# Mutating a minibinder against a Robl_LC7 domain

The target was a Robl_LC7 domain-containing protein from Panagrellus redivivus.

Target sequence: MGISIKQSLQRVLTTTTDVNTIIITDQDGVPIITEGLGEKIRYINTLTNAFATALEQGVKLGLGDLKSWTFVYETQQVVVLARAPFQIYILATPEANTIALTTLIEGHLKPILLELESVYRQVNGNKGF

Starting binder: MEEALKKFIEAAIIFIYLLGPNPKMLIIETEDGEILYFKLQGNPEDIEEYSESLRKKIEKFLQ

Co-folded model of the target and the binder:
Amino acid sequence: MGISIKQSLQRVLTTTTDVNTIIITDQDGVPIITEGLGEKIRYINTLTNAFATALEQGVKLGLGDLKSWTFVYETQQVVVLARAPFQIYILATPEANTIALTTLIEGHLKPILLELESVYRQVNGNKGF
Amino acid sequence: MEEALKKFIEAAIIFIYLLGPNPKMLIIETEDGEILYFKLQGNPEDIEEYSESLRKKIEKFLQ
């Protein structure tokens, strides 16, 4: 397994400015890992269900499989990614270039998510969703 | 199409209102890598007006 998944995420946060927190959940909205400043997203299980609905309906609408939603607020930005069987929430400052940071972070996240999926399958059986 | 759009908008509204105050914009990256920017307009205290404003913008894009 190498270095811990959490240590790998901490390194990602250290090398990216303007990103404060990364939260990875399963498809039911149960937080698996939270790294960074430790901010919580209230009602994250409700949000996870809503995003799953949005992905399903987006396909019916002709948008394809959505890569991300980004919500821009005065005091923060929140990026939501679907990378089955996980959802990833990235909390960033309002000044962040989230499109550029998401691309960079996804590159770093890919090997981390593959390792997390391997561990997840060992604990929860052989099927992801 | 109309039911799918309704559910899509409902999901977006859930996020907009639960994530925090003072929403400004929703940005969507499609499967093809197209970046769609939806400025959030209307009176946020009137959730129906706000939802309808977003629906109209998405409908226009889908046509």

Nothing here was measured in the laboratory; both the structures and the effects on binding were computed.

## Mutant 1: Ala4Glu and Glu29Lys

Ala4, in the binder's first helix, lay against target Gln57, Lys60 and Leu61, while Glu29, in its first strand, made backbone hydrogen bonds with target Lys67 and Ser68. Predicted binding was stronger, and both mutations were carried forward. Glu4 kept the same neighbours, plausibly adding an attraction to target Lys60. Lys29 preserved the backbone pairing and hydrogen-bonded to target Thr103, although it brought a like charge near Lys67.

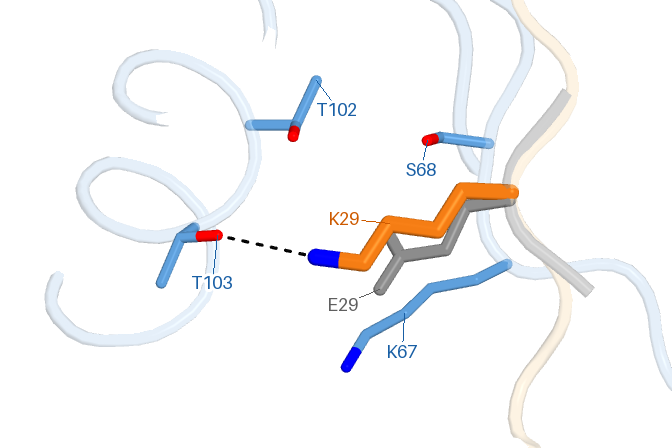
Glu29Lys, with the old side chain in gray, the new in orange, and target Lys67, Ser68 and Thr103 in blue. In every panel, a dashed line is a polar contact in that particular model; only those that persist from model to model count as bonds in the text.

## Mutant 2: Leu5Phe and Leu62Gln

These leucines, one from each binder helix, both touched target Leu61, and Leu62 also reached target Leu63. The mutant was predicted to bind worse than the best design so far. Phe5 only grazed Leu61, and Gln62 traded its packing for a hydrogen bond to that residue's backbone, probably a poor exchange on so nonpolar a patch.

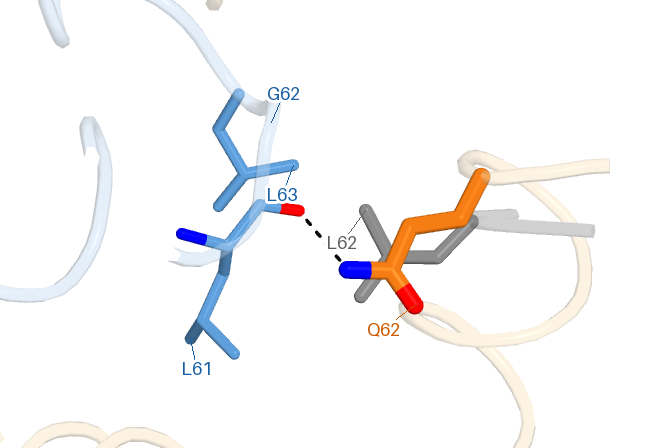
Leu62Gln beside target Leu61, Gly62 and Leu63.

## Mutant 3: Phe15His and Leu19Gln

Phe15, in the first helix, sat among target Leu47, Phe51, Trp69, Phe71 and Val80; a turn later, Leu19 met target Leu47, Phe71, Tyr73 and Val78. Predicted binding was far weaker. The mutant could not be placed reliably, so there were no new contacts to read, but burying two polar side chains in this hydrophobic pocket would likely be costly.

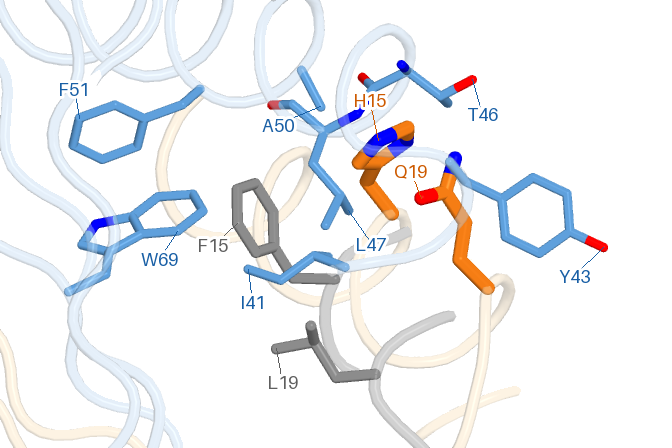
Phe15His and Leu19Gln laid onto the earlier pose, with target Leu47, Phe51 and Trp69.

## Mutant 4: Glu4Arg and Met25Pro

Glu4 touched target Gln57, Lys60 and Leu61, and Met25, in the first strand, paired its backbone with target Val72. This mutant was predicted to bind far worse. Arg4 lost Gln57, Pro25 lost the pairing, and the backbone bond from binder Asn22 to target Glu74 went too. Proline has no amide hydrogen and probably disrupted the strand edge, though arginine beside target Lys60 may also have hurt.

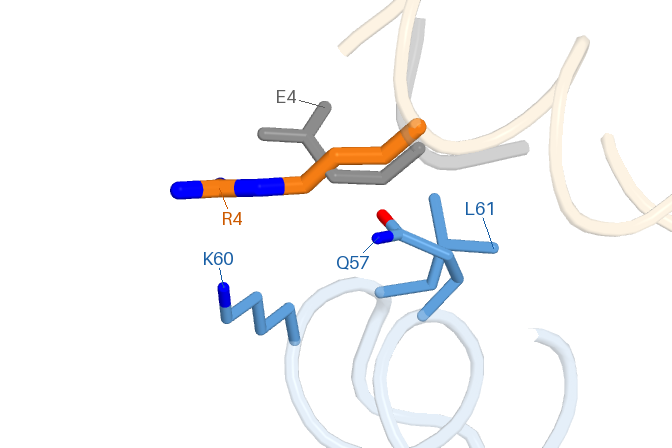
Glu4Arg with target Gln57, Lys60 and Leu61.

## Mutant 5: Phe8Ile and Leu26Val

Phe8, in the first helix, spanned target Ala54, Gln57, Gly58, Leu61, Leu63, Leu66 and Trp69, while Leu26, in the first strand, covered target Trp69 and Phe71. The pair made predicted binding much weaker. Ile8 reached only Ala54 and Gln57, and Val26 only Phe71. Both had withdrawn from Trp69, which suggested an underfilled core.

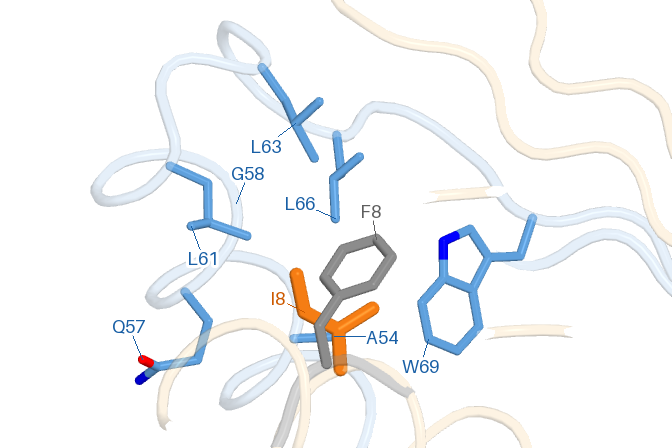
Phe8Ile among target Ala54, Gln57, Leu61 and Trp69.

## Mutant 6: Phe8Met and Glu31Pro

Phe8 bridged the target's helix and Trp69; Glu31, in a binder loop, touched target Lys67 and shared a backbone bond with target Asp65. Predicted binding weakened. Met8 held only target Gln57, Leu61 and Leu63, and Pro31 rested against the target loop without the backbone bond. Losing either the ring or that bond could have been responsible.

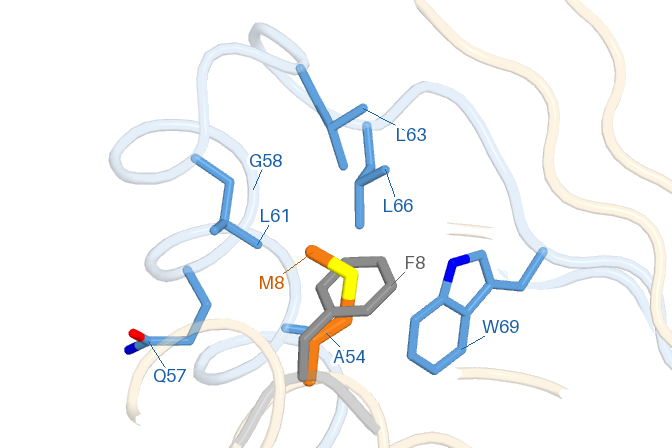
Phe8Met with target Gln57, Leu61, Leu63 and Trp69.

## Mutant 7: Lys29Glu and Lys39Pro

Lys29 paired with target Lys67 and Ser68 and bonded to Thr103, whereas Lys39, in the second strand, had no lasting contact. Predicted binding was essentially unchanged, and neither mutation was kept. Glu29 retained the backbone pairing, and Pro39 stayed off the interface. The charge at 29 apparently mattered little, hinting that Glu4 lay behind the first gain, although the proline clouded the comparison.

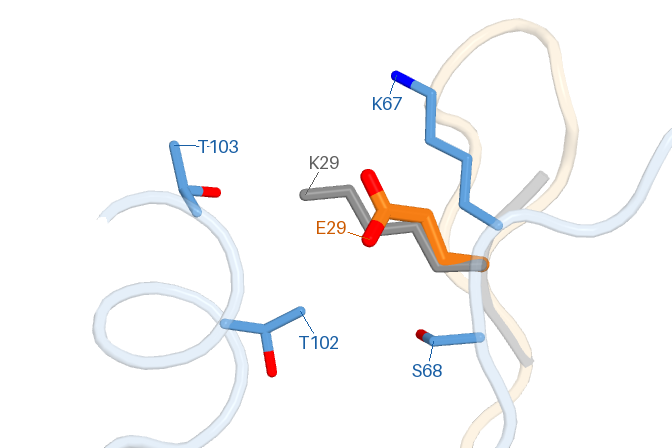
Lys29Glu near target Lys67, Ser68 and Thr103.

## Mutant 8: Ile16Val and Ile28Ser

Ile16, in the first helix, touched target Phe71 and bonded through its backbone to Tyr73; Ile28, in the first strand, leaned on target Trp69. The mutant was predicted to bind worse. Val16 kept Phe71 but lost the bond, and Ser28 scarcely reached Trp69. Thinner hydrophobic cover over the target's sheet was a likely cause.

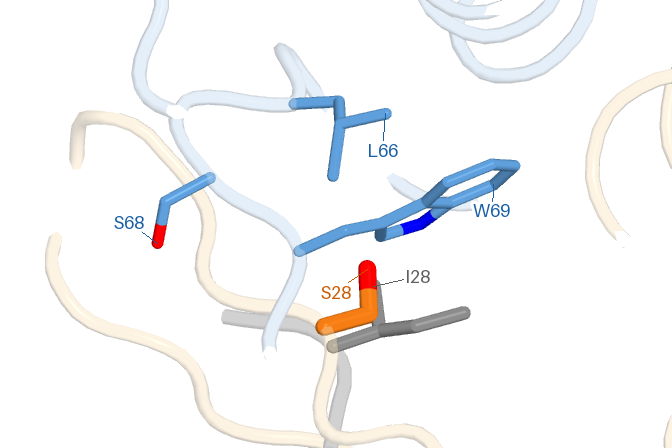
Ile28Ser beside target Leu66, Ser68 and Trp69.

## Mutant 9: Gly20Ile and Glu31Met

Gly20, just past the first helix, brushed target Tyr73, and Glu31 lay against target Asp65 and Lys67. Predicted binding stayed about the same, so the best design so far stood. Ile20 packed against target Tyr73 and Gln76, and Met31 kept the glutamate's contacts. Binder Ile16, however, lost target Phe71 and Tyr73, perhaps cancelling the added packing.

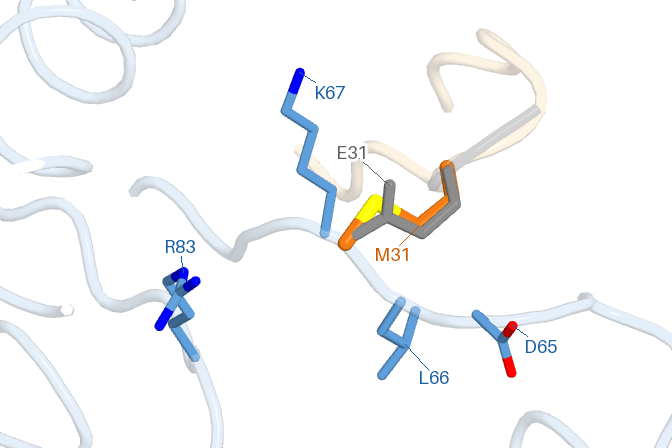
Glu31Met with target Asp65, Leu66, Lys67 and Arg83.

## Mutant 10: Lys7Arg and Ile28Met

Lys7, in the first helix, touched target Gln57, and Ile28 touched target Trp69. There was no appreciable change in predicted binding, and the mutations were dropped. Arg7 added target Thr53 but approached the like charge of Lys60. Met28 still covered Trp69, suggesting that another sizeable nonpolar residue could serve there.

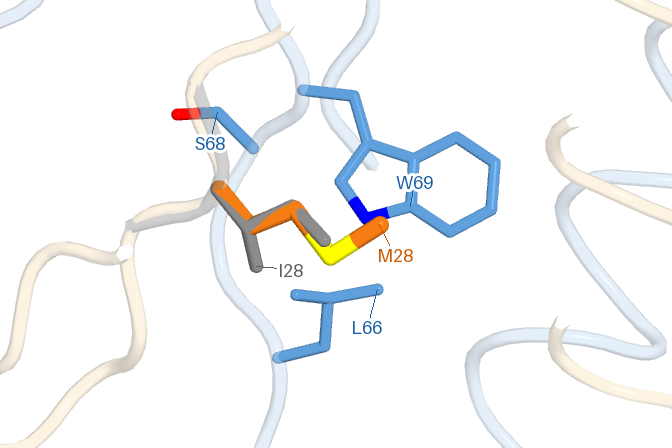
Ile28Met next to target Leu66, Ser68 and Trp69.

## Mutant 11: Leu18Glu and Lys24Tyr

Leu18, late in the first helix, met target Tyr43, Thr46 and Leu47. Lys24, opening the first strand, paired with target Val72 and lay along Tyr73 and Glu74. Predicted binding was far weaker. Glu18 retained only Leu47, and Tyr24 only Val72. A carboxylate against leucine, or the loss of a positive charge near Glu74, could have contributed.

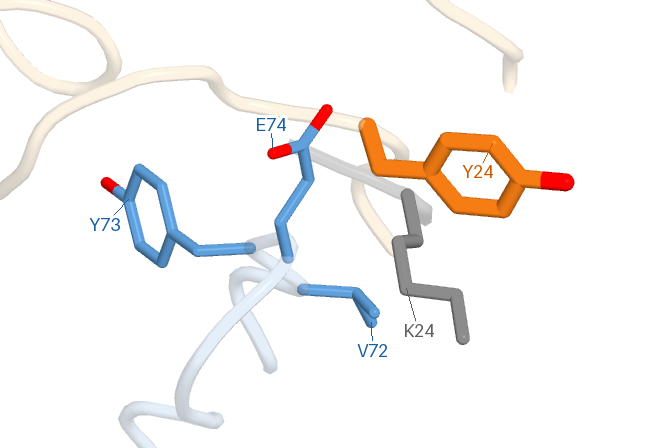
Lys24Tyr alongside target Val72, Tyr73 and Glu74.

## Mutant 12: Asn22Leu and Thr30Ala

Asn22, in the loop before the first strand, shared a backbone bond with target Glu74; Thr30, at the strand's far end, skimmed target Leu63 and Asp65 through Lys67. This pair was predicted to bind worse. Leu22 lost the bond and Ala30 remained loosely engaged. Asparagine favors turn geometries that leucine adopts poorly, so the loop may have been strained.

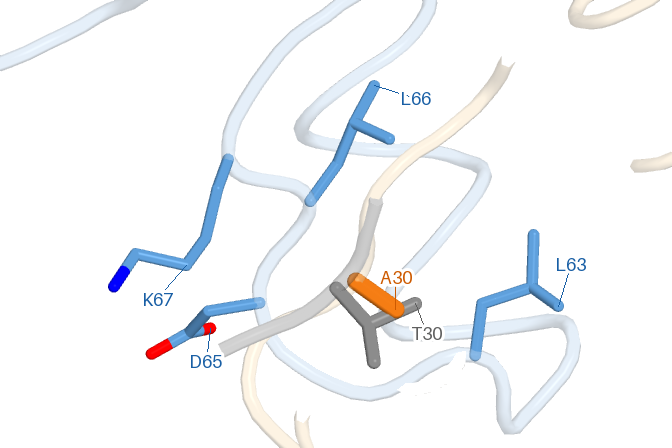
Thr30Ala near target Leu63, Asp65, Leu66 and Lys67.

## Mutant 13: Ile16Ala and Leu18Gly

Ile16 engaged target Phe71 and Tyr73, and Leu18 target Tyr43, Thr46 and Leu47. Trimming both weakened predicted binding. Ala16 kept its partners, while Gly18 made only glancing contact. The cost may have come from less buried surface or from glycine loosening the helix.

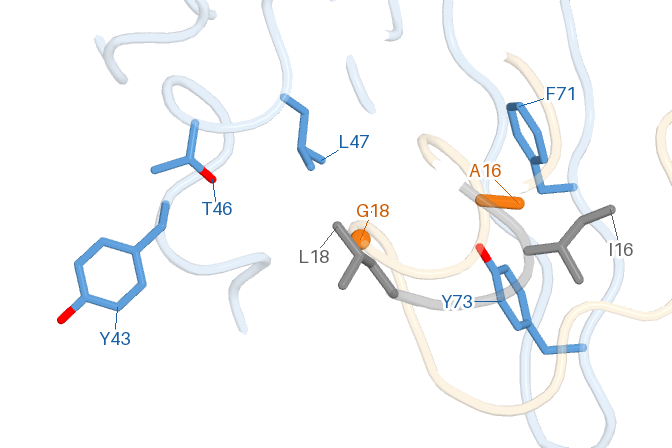
Leu18Gly and Ile16Ala with target Tyr43, Leu47, Phe71 and Tyr73.

## Mutant 14: Leu26Phe and Thr30Leu

Leu26 rested on target Trp69 and Phe71, while Thr30 hardly reached the target loop around Leu63. The mutant was predicted to bind better and became the best design so far. Phe26 met the same two aromatics with a broader face, and Leu30 packed against target Leu63 and Leu66. Fuller hydrophobic packing along the strand probably helped, though the two contributions could not be separated.

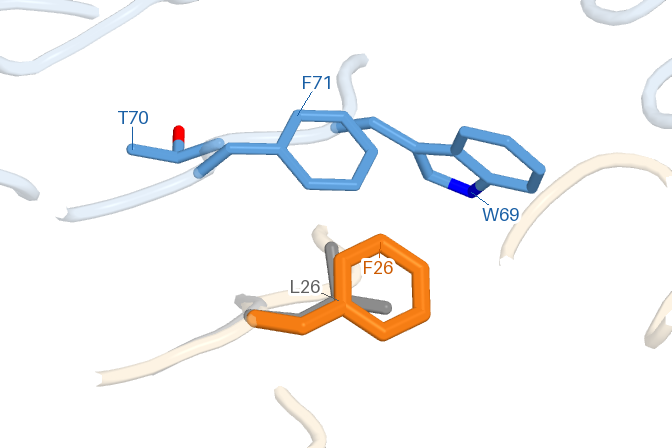
Leu26Phe with target Trp69, Thr70 and Phe71.

## Mutant 15: Phe15Tyr and Phe26Asn

Phe15 occupied the pocket lined by target Phe51, Val80 and Tyr89, and shared target Trp69 and Phe71 with Phe26. Predicted binding was much weaker. No trustworthy model of the complex emerged. As in mutant 3, polar groups had entered the nonpolar core, where they would presumably shed water without finding good partners.

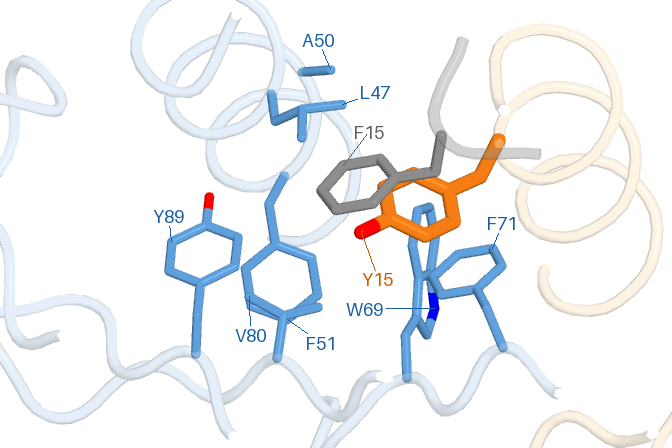
Phe15Tyr laid onto the earlier pose, amid target Phe51, Trp69, Phe71, Val80 and Tyr89.

## Mutant 16: Phe8Ile and Phe15Met

Both binder rings touched target Trp69, with Phe8 extending to target Leu63 and Phe15 to target Tyr89. Without them, the design was predicted to bind worse. Ile8 held only target Gln57, Leu61 and Trp69; Met15 kept most of its pocket but lost Tyr89 and the backbone bond to target Tyr73. Hydrophobicity alone seemed insufficient at one or both sites.

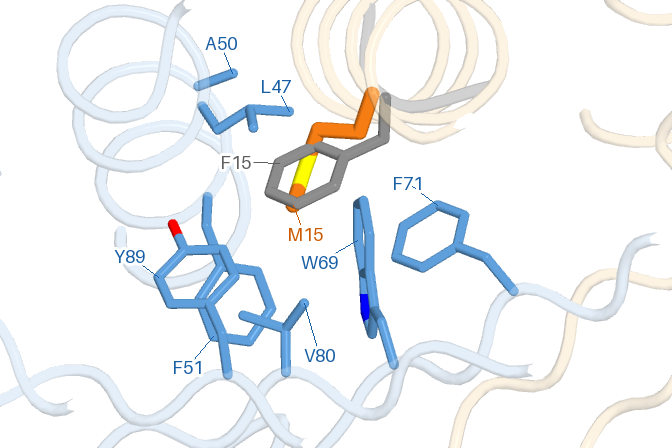
Phe15Met among target Leu47, Phe51, Trp69, Phe71 and Tyr89.

## Mutant 17: Ile16Tyr and Phe61Ala

Ile16 contacted target Phe71 and Tyr73, and Phe61, in the second helix, covered target Leu63. Predicted binding became far weaker. Neither new residue held a stable contact, and binder Phe15 and Asn22 lost their backbone bonds to the target. Tyrosine may have been too bulky, or removing Phe61 may have undermined the binder's own fold.

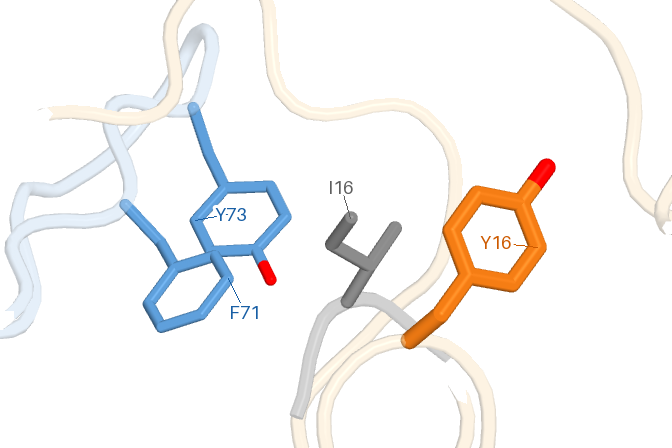
Ile16Tyr beside target Phe71 and Tyr73.

## Mutant 18: Phe8Tyr and Leu18Asn

Phe8 lay among target Ala54, Gln57, Gly58, Leu61, Leu63 and Trp69, and Leu18 against target Tyr43, Thr46 and Leu47. Predicted binding was stronger, and both mutations were kept. Tyr8 preserved all the ring's contacts and added a hydrogen bond to Trp69, while Asn18 largely left the interface. The new bond was a plausible source of the gain, but Tyr8 was never tried alone.

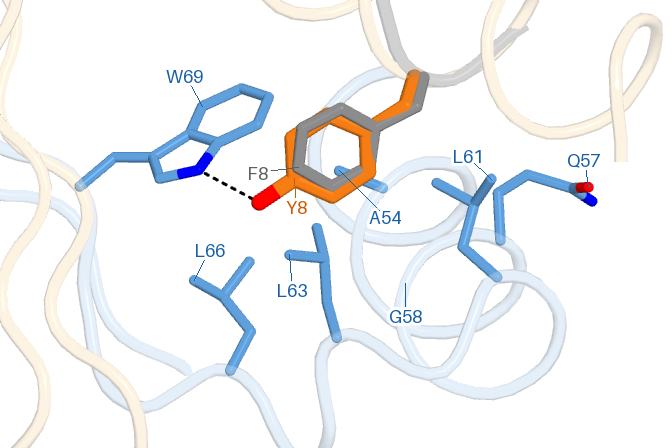
Phe8Tyr with target Gln57, Leu61, Leu63 and Trp69.

## What this target wanted from a binder

Mutant 18 was the best overall, predicted to bind far better than the start, with a confidently modelled interface. It carried Ala4Glu, Phe8Tyr, Leu18Asn, Leu26Phe, Glu29Lys and Thr30Leu.

Final binder: MEEELKKYIEAAIIFIYNLGPNPKMFIIKLEDGEILYFKLQGNPEDIEEYSESLRKKIEKFLQ

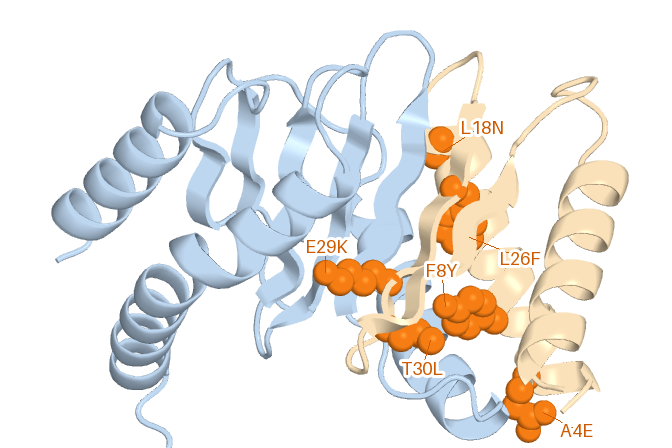
The final complex, with the target pale blue, the binder pale orange, and side chains that differ from the start as orange spheres.

The predictions favored an aromatic core around target Trp69 and Phe71, built from binder Tyr8, Phe15 and Phe26 and flanked by aliphatic residues at 16, 19 and 28. They also favored nonpolar cover for target Leu61, Leu63 and Leu66, supplied by binder positions 5, 30, 61 and 62, and backbone pairing from binder Asn22 to Glu31 along the target's strand edge.

The binder's rim looked more forgiving. Glutamate at 4 plausibly suited target Lys60, positions 7, 29 and 31 accepted some substitutions, and leucine at 18 was dispensable alongside Tyr8. Since mutations came in pairs, each assignment remained an inference, but the predictions argued against shrinking the core rings, putting polar groups at 15, 19, 26 or 28, and placing proline where the backbone paired with the target.